Mutating a nanobody against a SpoIIAA-like protein

The target is a SpoIIAA-like protein from Methylomagnum ishizawai, possibly one domain of a longer chain. Its site includes the helical residues L58, F59, Y62, A63, D66, E92, F96, T99, A100, L102, N103 and R104, and the loop residues S57, G105, L106 and A107.

Target sequence: MWRVTYHSDNGVVEAVFGGELTPDELRTAVEATLEAARRHANFLVLADCLELRGGHSLFDLYALVDFLEASGIPPNFKEALLMPGAGREWFEGVEFWETACLNRGLAVRIFSDRAAALAWLLE

Starting nanobody (VHH): QVQLQESGGGLVQAGGSLRLSCAASGSISSNTIVGWYRQAPGKQRELVAVILNSEAGYADSVKGRFTISRDNAKNTVYLQMDSLRPEDTAVYYCNASLLYKIGGLYWGQGTQVTVSS

Predicted structure:
Amino acid sequence: MWRVTYHSDNGVVEAVFGGELTPDELRTAVEATLEAARRHANFLVLADCLELRGGHSLFDLYALVDFLEASGIPPNFKEALLMPGAGREWFEGVEFWETACLNRGLAVRIFSDRAAALAWLLE
Amino acid sequence: QVQLQESGGGLVQAGGSLRLSCAASGSISSNTIVGWYRQAPGKQRELVAVILNSEAGYADSVKGRFTISRDNAKNTVYLQMDSLRPEDTAVYYCNASLLYKIGGLYWGQGTQVTVSS
């Protein structure tokens, strides 16, 4: 499952991911996140991946980064990826996503602490 | 800086096989992400296969027919294409994504694959 919420108090678009998402569900979630960002003219994204377990492949993620790059992302775009800290299992695709995005000039960064993630987004 | 060169394309009859090579001029490690793409005339470029370390992924349209592999000693990634169909006709490109490098995405020039019926 996934959910997108815009937080008008700080201008952050929050996307929450839980369980296993198919490639189609993941693309739909990315589309909803971008739509919220465009609607509110704010491209600061918190992607909460704490409960994300998978359901998609390396291929699906690489294709999705291509889609994201083609979506007209403005230069002030920032995405903080929230994932579990040390000693907890996580979906390794989050690190792959970070690398693939950085290669394409997208400001994406992983955090294990929500407050640190928000601080980086709002710098 | 990395330069990529594709080779191994050509004309082949349907049902035939080709092996494409993506040779890097600079060192690429096993943790470099390499993707193979194709672009048919009048169509958008599409991802066909990707490899990171020993993990590979494929588009549904090529699963079971195409195999991506890596030879680190030769600094080369291969795309073995079996049971080729006319709809596989396209220019095939590779790219390489270097871990943790902003702007670290490099593209090859492409190699033509033509599958006749």

Every structure and outcome here comes from computation, with no assay behind it. Numbering is sequential along each chain and follows no antibody scheme. Mutations are always in the binder, and each variant is built on and compared with the template, the best design so far.

At the start, binder I33 in CDR1, framework Y37 and L47, and V50 in CDR2 surround target Y62, with Y37 also hydrogen bonding to target D66. CDR3 runs past target T99, N103 and R104.

Against the template, the variant with I33->L in CDR1 and L99->F and L105->F in CDR3 is predicted to be a poorer binder. Leucine at 33 keeps target Y62 and F96 but trades T99 for L58. The phenylalanine at 99 adds target F96, the one at 105 finds no new partner, and binder S97 no longer rests against target N103. Extra hydrophobic bulk appears to rearrange the fit without helping it.

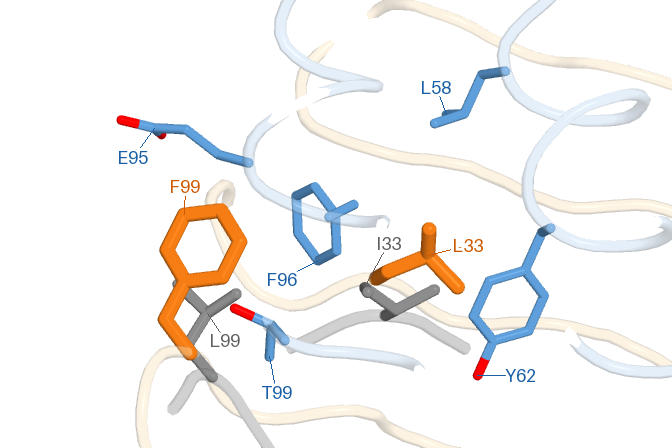
I33->L and L99->F near target L58, Y62, F96 and T99, with old side chains gray, new ones orange and target residues blue. In every panel, a dashed line is a polar contact in that particular model; the text follows the consensus of the predictions, so the two can differ.

Introducing G57->S in CDR2 with K101->H and I102->R in CDR3 raises predicted affinity. The glycine only grazed target F59, whereas serine lies against it and hydrogen bonds to its backbone. Binder positions 101 and 102 remain marginal, while binder L105 gains a main-chain hydrogen bond with target N103. The new hydrogen bonds are a plausible cause, though no mutation is isolated. All three enter the template.

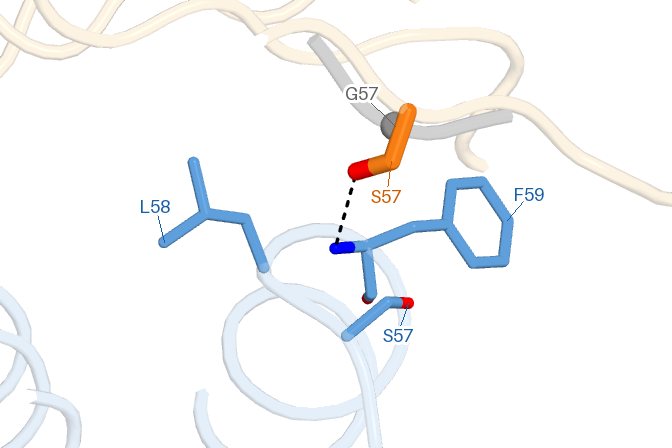
G57->S beside target S57, L58 and F59.

The predicted binding verdict for G35->Y in CDR1 with S97->L and G103->T in CDR3 is worse. The nanobody docks differently. Binder position 35 moves from the edge of target Y62 to F96, and leucine at 97 meets target E95 and T99, without the serine's hydrogen bond to Y62. Threonine at 103 has no lasting partner. The original pose may lack room for these larger side chains.

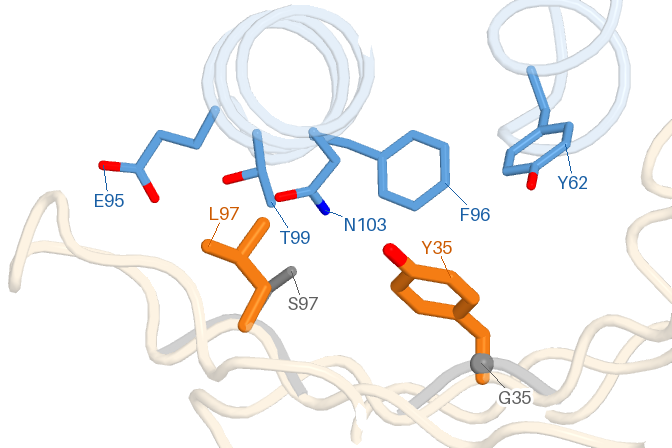
S97->L and G35->Y near target Y62, E95, F96, T99 and N103, with the old binder laid onto the new pose.

What V50->Y with S97->L does to predicted binding is reduce it sharply. No reliable complex emerges, so only the old contacts offer clues. Binder V50 nestles among target L58, F59 and Y62, where tyrosine may be too large, and leucine cannot reproduce the hydrogen bond from binder S97 to Y62.

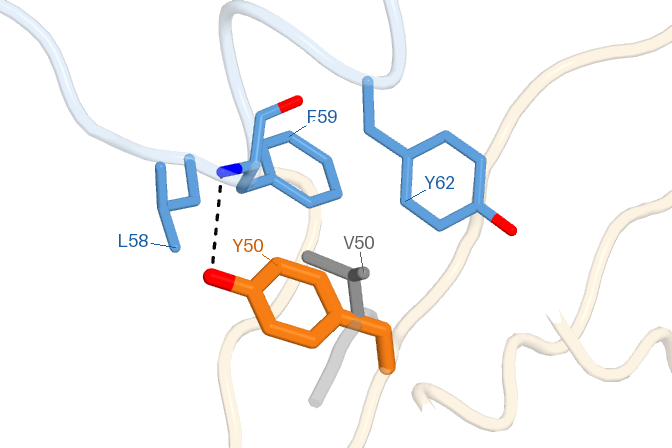
V50->Y with target L58, F59 and Y62.

Against the template, V50->F, S57->E and L98->F are predicted to leave a poorer binder. Phenylalanine at 50 keeps the valine's partners and adds target F96. Glutamate at 57 hydrogen bonds to target S57 in place of the F59 backbone, while position 98 keeps its backbone bond to target N103. Binder S97 switches its hydrogen bond from target Y62 to N103, and binder N95 and A59 lose packing on Y62 and F59 respectively. The new ring may be pushing its neighbours out of place.

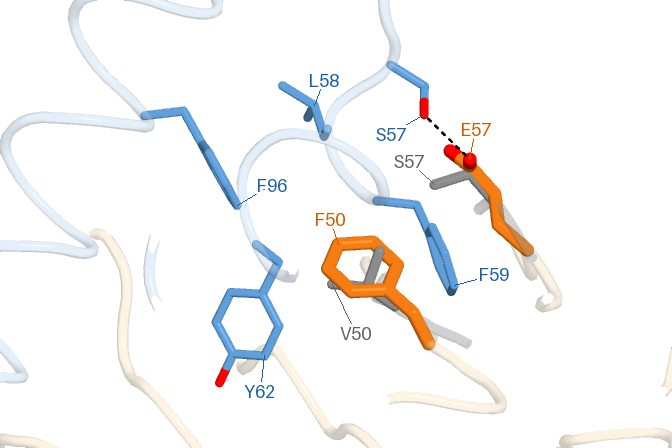
V50->F and S57->E among target S57, L58, F59, Y62 and F96.

Introducing V50->E, R102->Q and G103->Q greatly lowers predicted affinity, and the binder's placement becomes uncertain. The two CDR3 positions had only light contact, around target L102. The likelier problem is at 50, where a carboxylate would sit among target L58, F59 and Y62, losing its water with no positive charge to compensate.

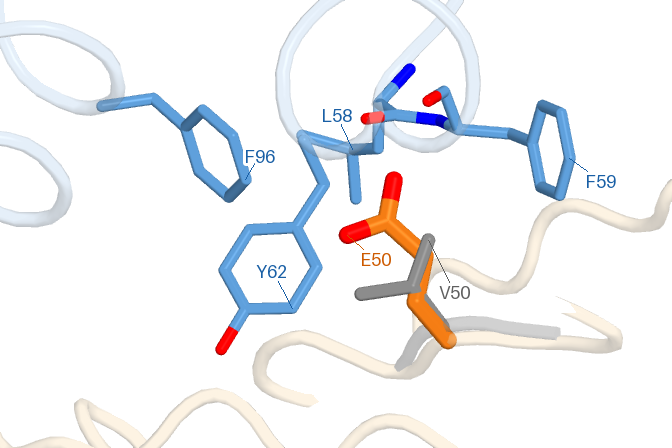
V50->E near target L58, F59, Y62 and F96, with the variant laid onto the earlier pose.

For A59->F, G104->Y and L105->D, the predicted verdict is much worse. There is no dependable pose to inspect. In the template, binder A59 touches target F59, binder G104 skims target N103, and binder L105 lies along target R104. Aspartate might seem a good match for that arginine, but it removes the leucine's nonpolar surface, and the two new rings may crowd the interface.

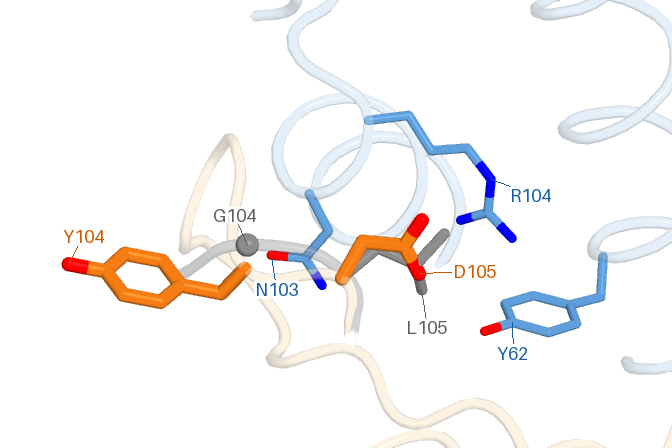
L105->D and G104->Y near target Y62, N103 and R104, with the variant laid onto the earlier pose.

What the variant with L52->I in CDR2 and S97->D does to predicted binding is improve it. Aspartate keeps the hydrogen bond to target Y62, adds one to N103, touches A100 and forms a salt bridge with R104, so a short acid seems well suited to this polar spot. Binder position 52 shifts from target F96 to L58, and binder S57 gains contact with target L58 and a hydrogen bond to target S57. Binder N95 loses packing against Y62, and binder L105 its main-chain bond to N103. Both mutations are carried forward.

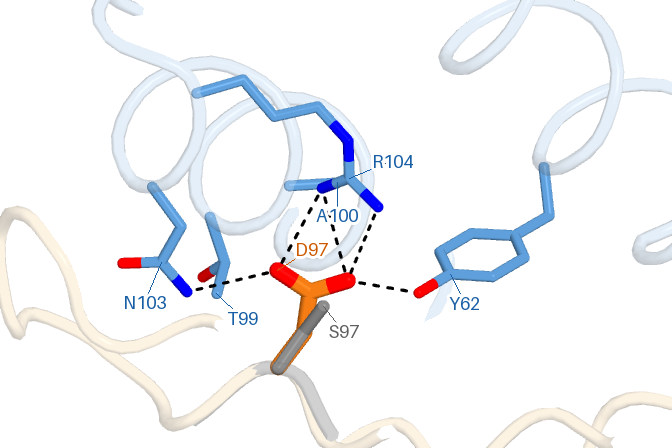
S97->D among target Y62, T99, A100, N103 and R104.

Against this template, N31->D in CDR1 with D97->G is predicted to give a better binder. Position 31 has no persistent target contact before or after. Glycine at 97 gives up the aspartate's salt bridge and hydrogen bonds and only brushes target N103, and binder G104 loses a hydrogen bond to that residue. In exchange, binder I33 reaches target A100, binder R102 reaches target A107, and binder G103 pairs its backbone with target L102. Removing a side chain may let CDR3 settle closer, although a contribution from position 31 cannot be excluded. The template takes both mutations.

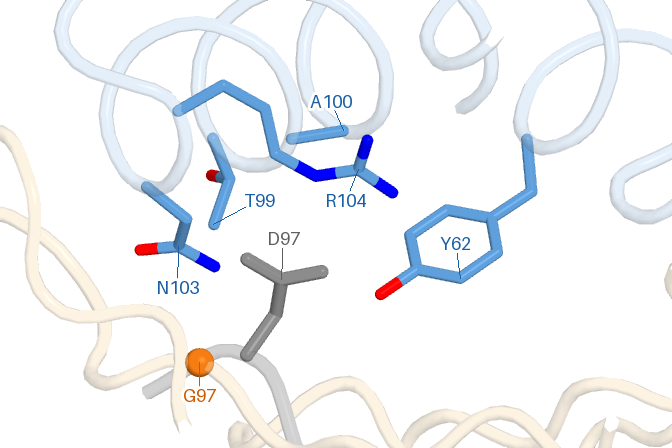
D97->G with target Y62, T99, A100, N103 and R104.

Introducing V50->F with R102->I lowers predicted affinity by a wide margin. Binder R102 now lies across target G105 and A107 and hydrogen bonds to the G105 backbone, and isoleucine does neither. Phenylalanine at 50 again adds target F96, but binder I33, Y37 and I52 lose their packing on target T99, Y62 and F96 respectively. As before, the ring seems to gain at its neighbours' expense.

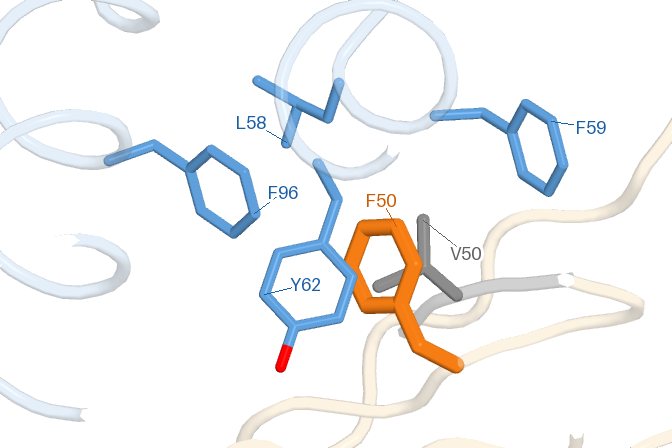
V50->F among target L58, F59, Y62 and F96.

The predicted verdict on G35->V, R102->Y and L105->N is far worse. Valine at 35 presses more fully against target Y62, but binder Y37 loses packing with target D66, and binder V50 with target L58. Tyrosine at 102 leaves the target loop that arginine held, and asparagine at 105 only skims target Y62, N103 and R104. Both the helical contact and the CDR3 edge appear to loosen.

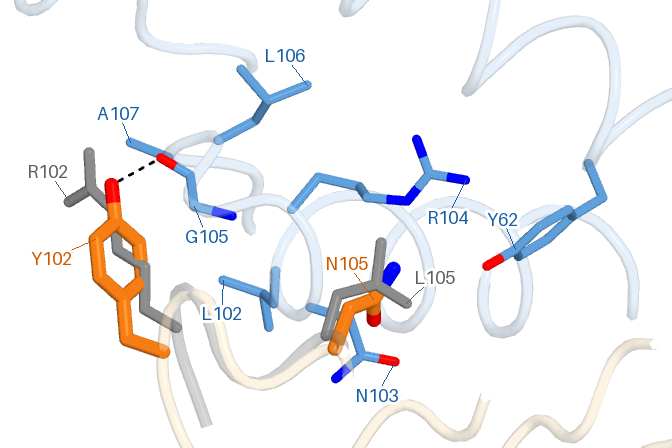
R102->Y and L105->N near target Y62 and the stretch from L102 to A107.

What I33->S with V50->Q does to predicted binding is cut it steeply. The model cannot place this binder with confidence. Together, binder I33 and V50 cover target L58, F59, Y62, F96, T99 and A100, and polar replacements probably leave that largely hydrophobic surface without a match.

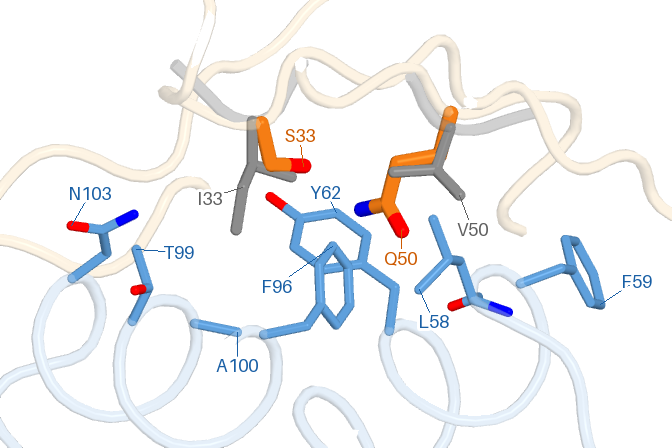
I33->S and V50->Q near target L58, F59, Y62, F96 and T99, with the variant laid onto the earlier pose.

Against the template, G97->Y, L99->K and R102->F are predicted to make a much poorer binder. Tyrosine at 97 rests against target N103, but lysine at 99 loses target T99 and phenylalanine at 102 loses target G105 and A107. The main-chain bonds from binder G103, G104 and L105 to target L102 and N103 all disappear. A large ring at 97 may hold CDR3 away from the helix.

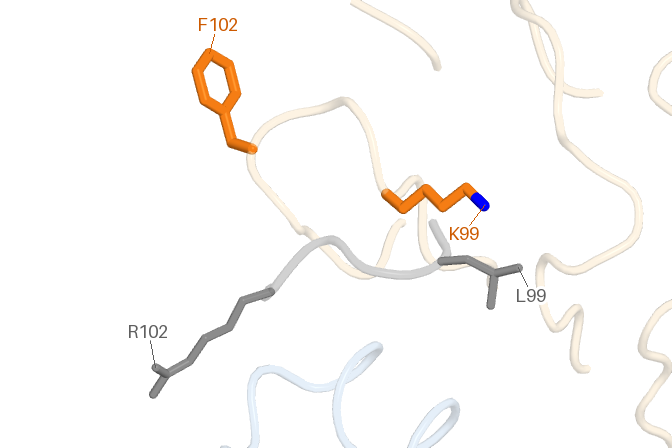
R102->F and L99->K, with the old binder laid onto the new pose and no target residue near enough to draw.

Introducing I52->V, Y58->Q and L98->Y keeps predicted affinity about level. Valine at 52 meets target F96, as isoleucine does in the current template, and binder position 58 stays at the fringe of target F59. Position 98 goes from a light touch on target N103 to a hydrogen bond through its own backbone. These positions seem tolerant, and the template is unchanged.

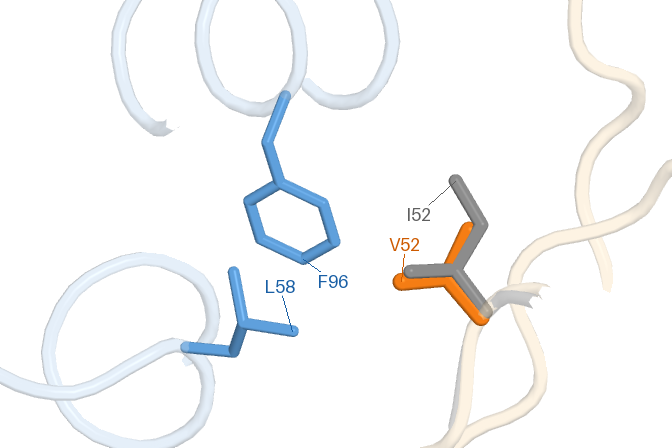
I52->V beside target L58 and F96.

With S57->H, A59->L and R102->H, the predicted verdict is considerably worse. Histidine at 57 still touches target F59 but loses target L58 and the serine's hydrogen bonds. Leucine at 59 finds only the alanine's partner, target F59, and histidine at 102 meets target L102 in place of G105 and A107. Binder I52 gains target L58, but binder I33 slips off target T99 and A100, and binder Y37 off Y62. Larger residues around target F59 may tilt the nanobody.

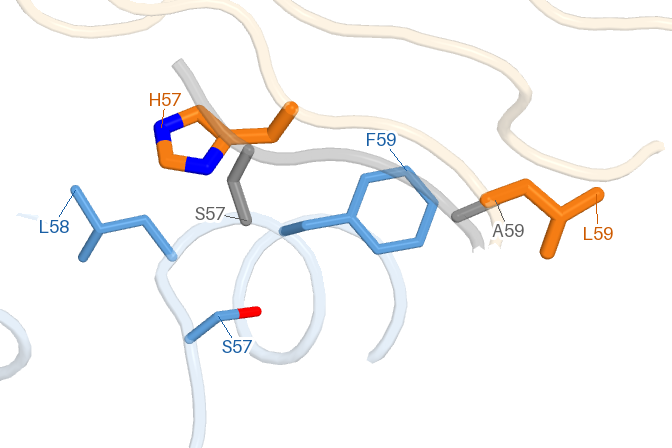
S57->H and A59->L near target S57, L58 and F59.

What I33->L with S57->R does to predicted binding is weaken it greatly. No trustworthy pose is found. Leucine at 33 allowed a defined complex earlier, so suspicion falls partly on the long arginine, which replaces a serine fitted closely against target S57, L58 and F59. The two effects cannot be separated.

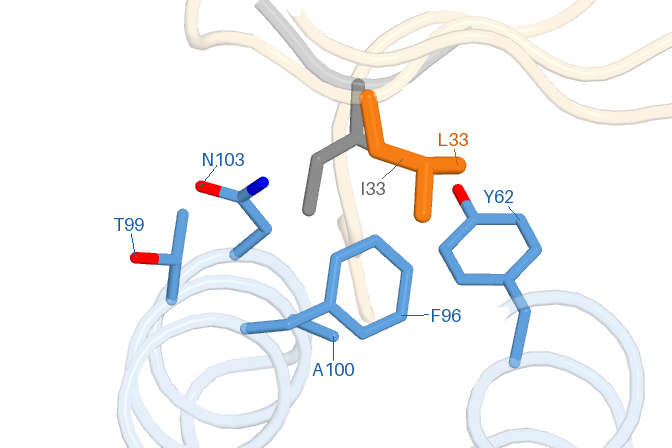
I33->L near target Y62, F96, T99 and A100, with the variant laid onto the earlier pose.

Against the template, I33->V with L105->Q is predicted to leave a far poorer binder. Valine, one carbon shorter, keeps target Y62 and F96 but no longer reaches T99 or A100. Glutamine at 105 lies against target N103 and R104 without the main-chain hydrogen bond. Either loss could matter.

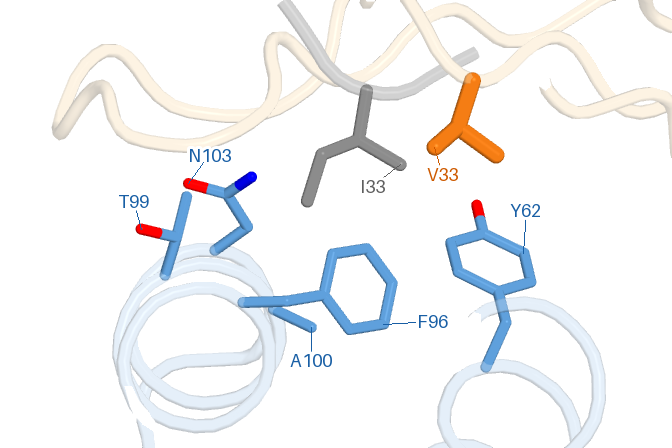
I33->V with target Y62, F96, T99, A100 and N103.

Introducing Y58->H with L98->M leaves predicted affinity essentially unchanged. Binder position 58 still just grazes target F59, and methionine at 98 bonds to target N103 through its backbone, which needs no particular side chain. The template stays.

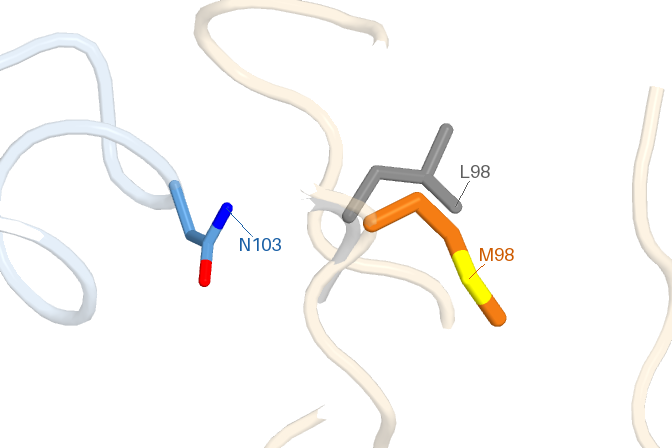
L98->M beside target N103.

The best design carries N31->D, L52->I, G57->S, S97->G, K101->H and I102->R. It is predicted to bind far better than the starting nanobody, with a confidently modelled interface.

Final sequence: QVQLQESGGGLVQAGGSLRLSCAASGSISSDTIVGWYRQAPGKQRELVAVIINSEASYADSVKGRFTISRDNAKNTVYLQMDSLRPEDTAVYYCNAGLLYHRGGLYWGQGTQVTVSS

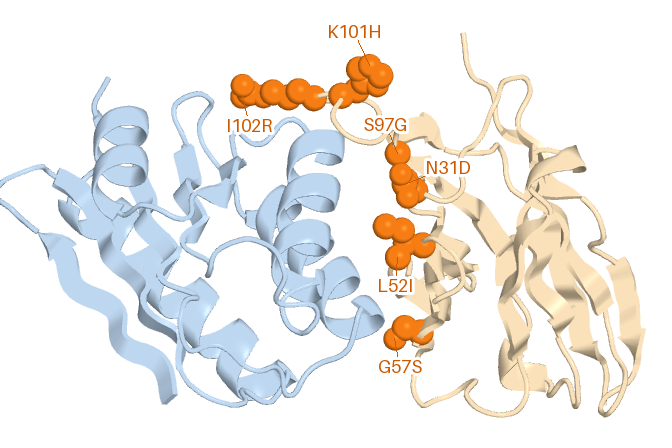
The final complex, with the target pale blue, the binder pale orange and side chains that differ from the start as orange spheres.

Because mutations come in groups, the preferences of single positions are inferences. The predictions favor a close hydrophobic fit over target L58, F59, Y62 and F96, supplied by binder I33, L47, V50, A59 and an aliphatic residue at 52. Binder Y37 and N95 add hydrogen bonds to target D66 and Y62, and a small serine at binder 57 reaches target S57 and the F59 backbone.

In CDR3 they favor glycine at 97, leucines at 99 and 105 against target T99 and R104, and glycines at 103 and 104, letting the binder backbone pair with target L102 and N103. Arginine at 102 extends the interface to target G105 and A107. Binder positions 58 and 98 appear to accept varied side chains.

The changes to avoid, on these predictions, are aromatic or polar residues at binder 50, departures from I33, R102 or L105, and added bulk at 35, 57, 59, 97, 103 or 104. This target seems to reward a snug fit and backbone hydrogen bonds more than larger side chains.